# Varying a minibinder against a redoxin domain-containing protein

Our target was a redoxin domain-containing protein: MAVEVGDEAPDFTLVDEENVQVRLSDLRGRNVVLLFYPFDFSPVCTTELKEITRTRGRYDAAGAEVFGVSVDSWFTHRAFKRDEQLSARLLADFHPKGAVASRYGAYVDEAGFATRLTFVIDSKGIVRRKVVSSVPEARNAEEYLEALADCPL

Our starting binder was this: NPRRLTDEEMEAMALAAYRELKAMSPADRVRRYAEVLELAEEDPDYLQLTNAWKLAFTFLTFRKDADFEAFLERVARQR

Structure prediction before any mutation:
Amino acid sequence: MAVEVGDEAPDFTLVDEENVQVRLSDLRGRNVVLLFYPFDFSPVCTTELKEITRTRGRYDAAGAEVFGVSVDSWFTHRAFKRDEQLSARLLADFHPKGAVASRYGAYVDEAGFATRLTFVIDSKGIVRRKVVSSVPEARNAEEYLEALADCPL
Amino acid sequence: NPRRLTDEEMEAMALAAYRELKAMSPADRVRRYAEVLELAEEDPDYLQLTNAWKLAFTFLTFRKDADFEAFLERVARQR
């Protein structure tokens, strides 16, 4: 069943790029942006995550944490994040492969990766915006910031 | 419970995986990586191996002309 605006965001626990567990339900009190994407090192993903990094102060001002989620391992995420100097924490939907992306309706089974789907989740864990683009097209991050402006702190 | 590998051990595994994969055609790389993933499904102790192999496979896919060993050394120095 697809995750839609107004739904409680499905809970999960994934490790970040430092192999540290992140549980979504532990983040109540903070706004969250979940940015699903296909792979580390690919050009579109890199462009999107660097834009998030360049504008990090706007997310900080909105009380928001930004997470990228892909099927890459935590070790791949760490190398990628360090190489590109990214601000977002990167979550490893690695094993079982794409399980969290599947729960969010972002996983493309035949391709074996997550599509470009973003969820803006408020401090009570409720989805406020769903932003999508095709795999070759970058998402418009202003939509995330617009949605966050409507989320109470 | 398998011992947690050090960063140096993970880097060495990734470099060895990269060298093996680079010697193959793109189609053979996909098949070889799938074989490594099957080992992890059969034996959870192999999950750390697949973490390192994923870096090598993904880097080779998108950054194939870059120097992977130099890349590993560079990112190891960053904090």

Every structure and binding outcome here came from prediction, and none was measured.

## Met10Ile and Val75Asp

As for Met10Ile with Val75Asp, the binder ended up with far worse predicted binding. Its Met10, in helix 1, had rested on the target's Phe75, and its Val75, in helix 4, on the target's Ala79, Arg82 and Asp83. The mutant could not be placed reliably. An acid beside Asp83 might have been repelled, but either swap could have been responsible. The starting binder remained our working design.

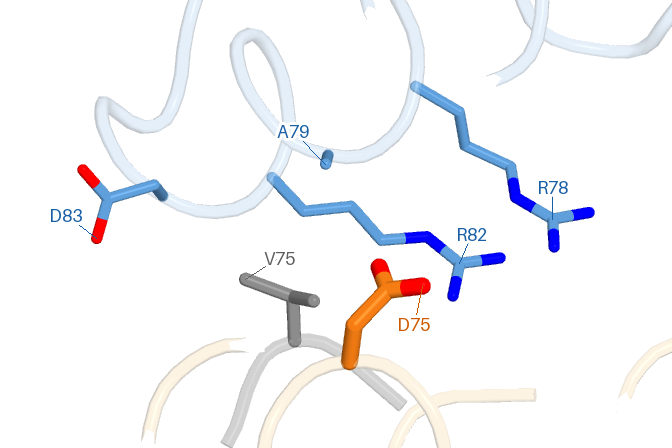
Val75Asp is overlaid on the earlier pose near target Ala79, Arg82 and Asp83, with the old side chain gray, the new one orange and the target's residues blue. Throughout, dashed lines are the polar contacts of just the one model drawn; the text counts only contacts that most of the models share.

## Phe59Met

The Phe59Met mutant had far lower predicted affinity than the working design. Phe59, in helix 3, had leaned against the target's Phe41, and with methionine no dependable complex emerged. Perhaps that flexible chain supported the target's ring less firmly. We kept phenylalanine.

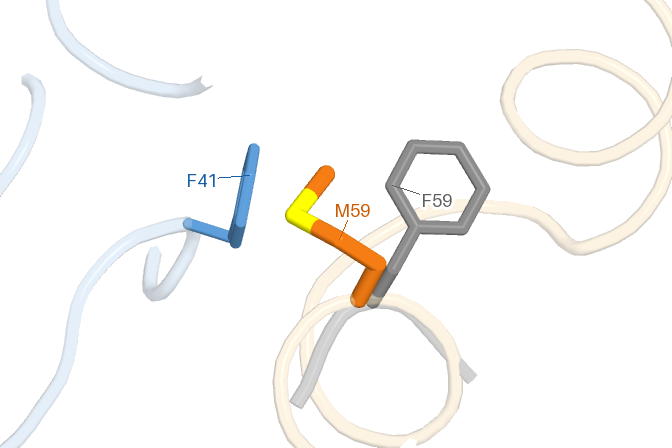
Phe59Met is overlaid on the earlier pose beside target Phe41.

## Arg4Gln and Ala76Gln

The bottom line on Arg4Gln with Ala76Gln was much poorer computed binding. Arg4, in a loop, had grazed the target's Glu18 and Asn19, whereas glutamine grazed only Asn19. In helix 4, position 76 traded a faint contact with target Arg82 for a hydrogen bond to target Arg78. The binder's Arg63 also lost its salt bridge to target Glu84. These modest shifts did not clearly explain the loss, and neither swap stayed.

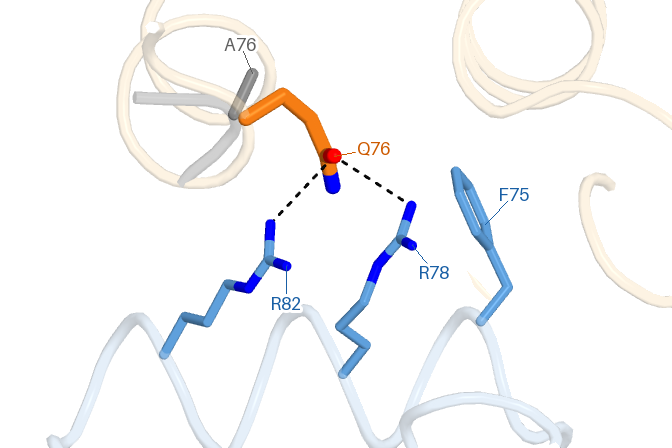
Ala76Gln appears with target Phe75, Arg78 and Arg82.

## Glu11Asp

Next came Glu11Asp, and binding held roughly steady, per the model. Both acids, in helix 1, only brushed the target's Phe75, so their length probably mattered little. Elsewhere, the binder's Asn51 lost its hydrogen bond to target Trp74 without apparent cost. The working design was unchanged.

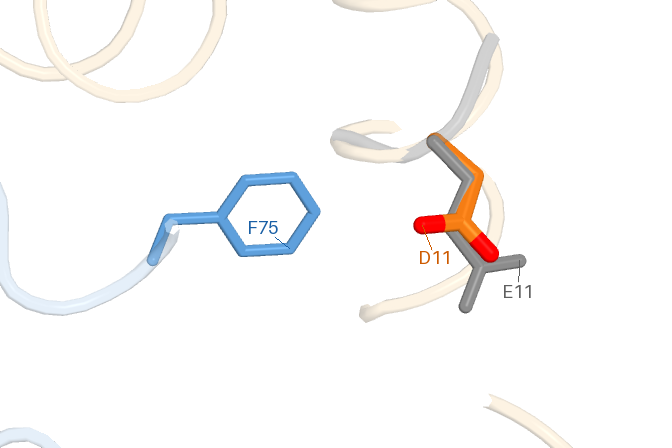
Glu11Asp appears beside target Phe75.

## Leu47His

As for Leu47His, the binder was predicted to bind far worse. Leu47, in helix 3, had lain against the target's His95. A polar ring may have replaced that greasy contact poorly, though the mutant's placement was too uncertain to tell. Leucine stayed.

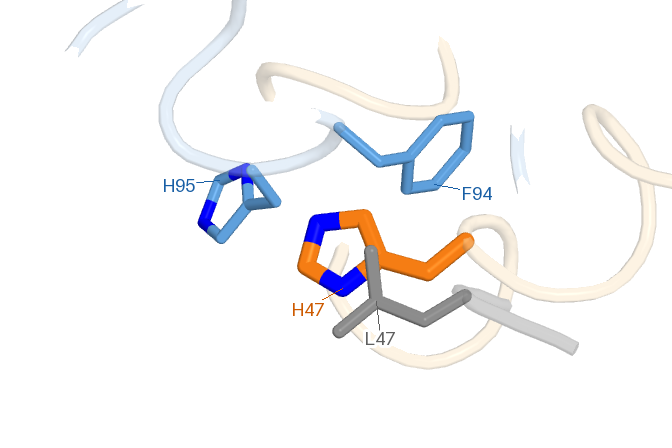
Leu47His appears with target Phe94 and His95.

## Phe71Val

With Phe71Val, modelled affinity was far below the working design's. Phe71 had reached from helix 4 to the target's Phe41, Ala79 and Asp83, spanning a loop and a helix. The mutant found no convincing fit. Valine was still hydrophobic, but presumably too short to cover that span, and we left it behind.

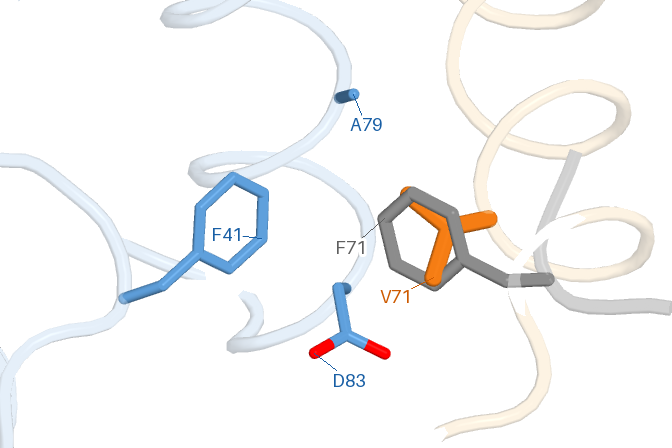
Phe71Val is overlaid on the earlier pose near target Phe41, Ala79 and Asp83.

## Phe62Trp and Phe71Tyr

The verdict on Phe62Trp with Phe71Tyr was much poorer predicted binding. Phe62, in helix 3, had nestled against the target's Phe39, Phe41 and Ser42, sharing Phe41 with the binder's Phe71. Both replacements were aromatic, yet no reliable complex resulted. Tryptophan's bulk or tyrosine's hydroxyl might have crowded the cluster, and we kept neither.

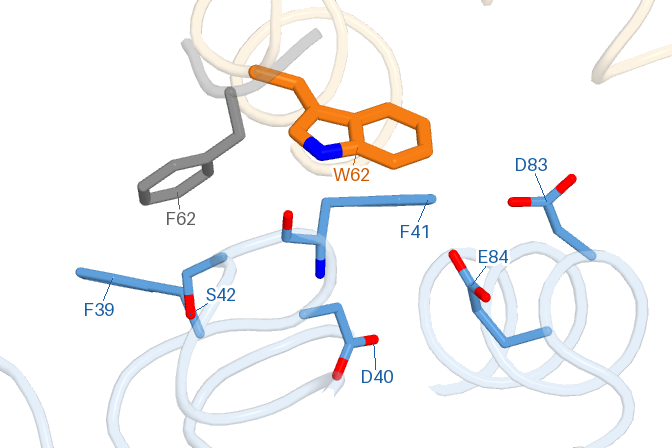
Phe62Trp is overlaid on the earlier pose near target Phe39, Phe41 and Ser42.

## Arg4Pro

When Arg4Pro was tried, modelled binding dropped sharply. Arginine's light touch on the target's Glu18 and Asn19 gave way to no consistent contact, which hardly explained so large a fall. Losing a positive charge near Glu18, as the Arg4Gln swap also had, was one possible reason. Arginine stayed.

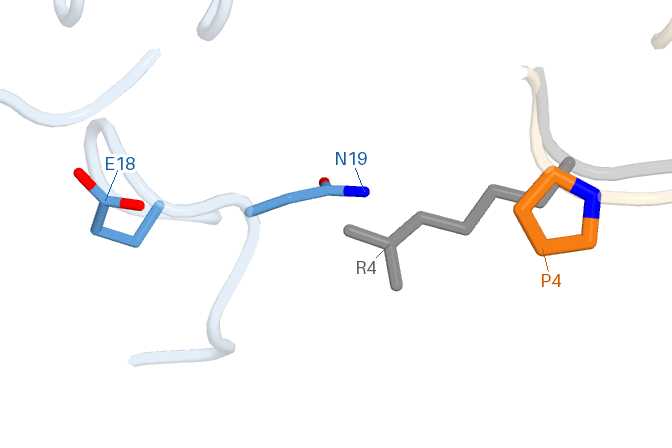
Arg4Pro appears with target Glu18 and Asn19.

## Asn51Glu

As for Asn51Glu, the binder ended up with far better predicted binding. Asn51, in helix 3, had sat against the target's Ser73 and Phe94, with a backbone hydrogen bond to Ser73 and a further hydrogen bond to target Trp74. Glutamate kept all of these and also packed against Trp74. Its extra carbon plausibly supplied the reach, and its charged tip may have been a better acceptor for the ring's NH group. This mutant became the working design.

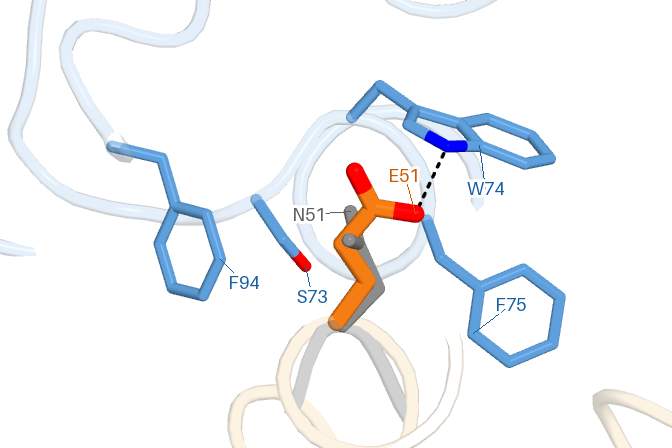
Asn51Glu appears with target Ser73, Trp74 and Phe94.

## Arg63Tyr

The Arg63Tyr mutant had far lower computed affinity than our new working design. Arg63, in a loop, had done two jobs, lying against the target's Phe41 and forming a salt bridge with its Asp83. The mutant's position was unresolved, but uncharged tyrosine could not have made that bridge, which likely contributed. We kept arginine.

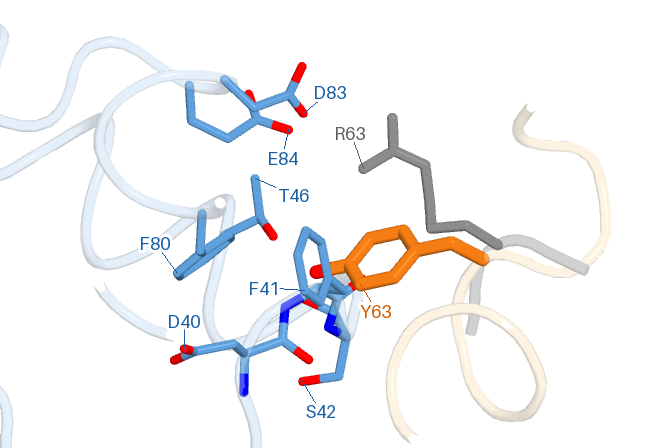
Arg63Tyr is overlaid on the earlier pose near target Phe41, Asp83 and Glu84.

## Arg4Trp and Leu47Val

The bottom line on Arg4Trp with Leu47Val was much poorer expected binding. Arg4 had skimmed the target's Asn19, while Leu47 had covered its Phe94 and His95. No trustworthy arrangement emerged. Valine's shorter reach, the lost charge or both might have mattered, and neither swap went forward.

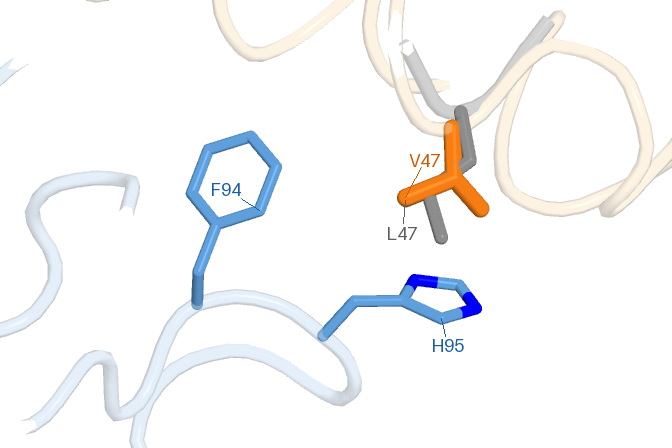
Leu47Val is overlaid on the earlier pose near target Phe94 and His95.

## Leu55Asn and Phe71Lys

Then came Leu55Asn with Phe71Lys, and binding fell steeply, per the model. Leu55, in helix 3, had contacted the target's Phe41, Phe75, Thr76 and Ala79, overlapping the patch under the binder's Phe71. The mutant had no clear placement. Both swaps brought polar groups to a largely hydrophobic surface, where shedding their water was probably costly. We discarded the pair without being able to divide the blame.

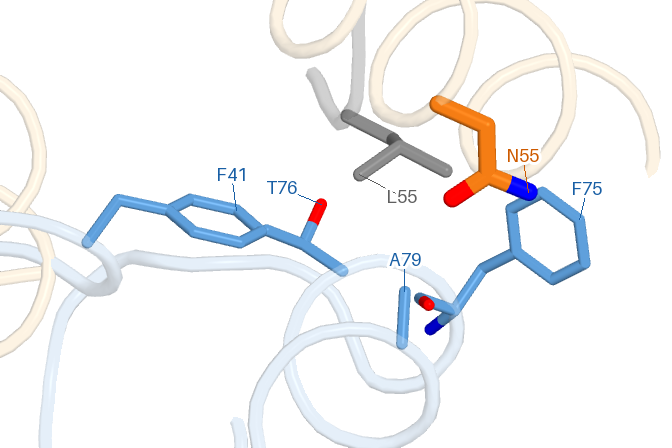
Leu55Asn is overlaid on the earlier pose near target Phe41, Phe75, Thr76 and Ala79.

## Leu47His in the Glu51 background

As for Leu47His, now alongside Glu51, predicted binding again ended up far worse. Leucine had packed against the target's Phe94 and His95, and histidine once more left the complex uncertain. Glu51 evidently could not compensate, so leucine stayed.

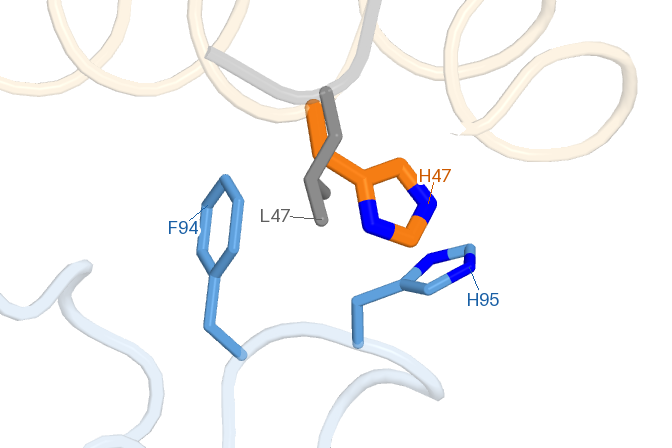
Leu47His appears beside target Phe94 and His95.

## Phe71Arg and Gln78Met

For Phe71Arg with Gln78Met, predicted affinity was far lower than the working design's. Phe71 had covered the target's Phe41, Ala79 and Asp83, while Gln78, in a loop, had met target Arg82 through packing and a backbone hydrogen bond. The new contacts could not be trusted. Losing the ring was a reasonable suspect, given Phe71Val, but methionine could not be cleared. Neither swap stayed.

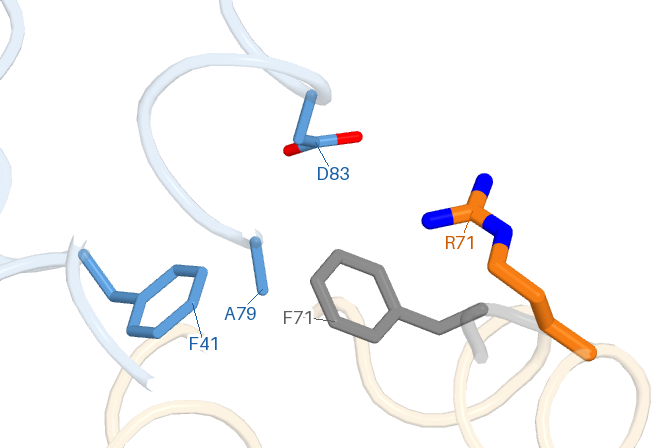
Phe71Arg is overlaid on the earlier pose near target Phe41, Ala79 and Asp83.

## Lys54Asn and Lys64Pro

The verdict on Lys54Asn with Lys64Pro was improved predicted binding. Lys54, in helix 3, had packed against the target's Asp72, Ser73 and Phe94, forming a salt bridge with Asp72. Asparagine kept the packing and exchanged the bridge for hydrogen bonds to the target's Thr76 and Ser73, including the Ser73 backbone. A short amide may have suited this polar spot better. Position 64 made no lasting target contact either way, but proline might have stiffened its loop, so neither swap earned sole credit. Both entered the working design.

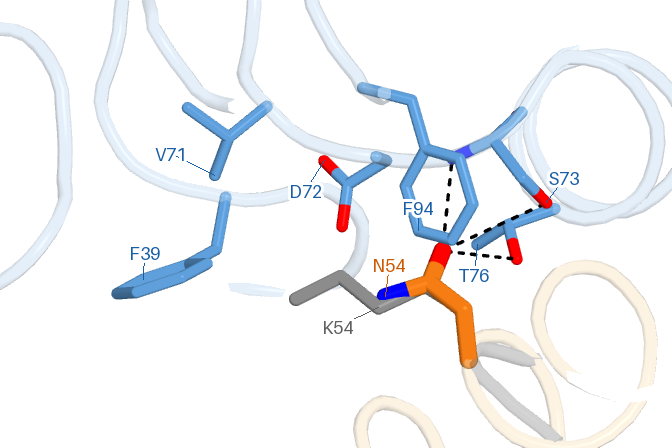
Lys54Asn appears with target Asp72, Ser73, Thr76 and Phe94.

## Glu41Ala and Phe59Ile

When Glu41Ala and Phe59Ile were tried, modelled binding held about level. The binder's position 41, in helix 2, only brushed target His95 before and after, and isoleucine preserved the packing against target Phe41. The binder's Thr58 gained packing with target Thr76, while its Asn54 lost packing with target Asp72. Branched isoleucine may have been a firmer substitute than methionine, although the background and companion swap also differed. We did not carry this pair forward.

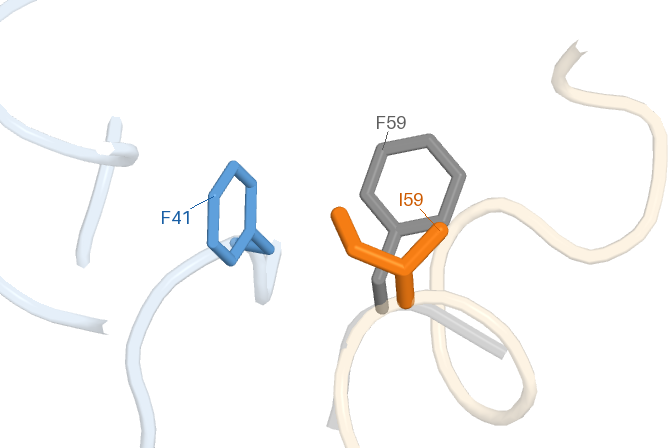
Phe59Ile appears beside target Phe41.

## The resulting binder and the target's preferences

The best design carried Asn51Glu, Lys54Asn and Lys64Pro, and was predicted to bind far better than the start, with a confidently modelled interface.

Its sequence was: NPRRLTDEEMEAMALAAYRELKAMSPADRVRRYAEVLELAEEDPDYLQLTEAWNLAFTFLTFRPDADFEAFLERVARQR

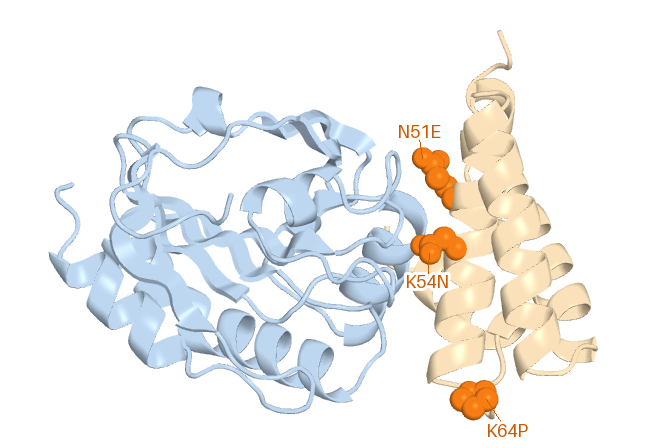
The whole final complex shows the target in pale blue, the binder in pale orange and the side chains that differ from the start as orange spheres.

So what did this target want? The predictions favored a hydrophobic cluster around its Phe41, built from the binder's Leu55, Phe59, Phe62 and Phe71, with isoleucine apparently tolerated at 59. They favored leucine at 47 against the target's Phe94 and His95, and glutamate at 51 against its Trp74. Asparagine at 54, tested only with Pro64, supplied hydrogen bonds to its Ser73 and Thr76.

Complementary charges completed the interface, with the binder's Arg63 facing target Asp83 and Glu84. The binder's Arg74 and Asp7, never varied, paired with target Asp83 and Arg78 respectively.

The predictions argued against valine at 71, methionine at 59, histidine at 47, tyrosine at 63 and proline at 4, despite Arg4's faint contacts. Less certainly, because those swaps came in pairs, they disfavored bulkier rings or polar groups in the hydrophobic cluster, and an acid at binder position 75.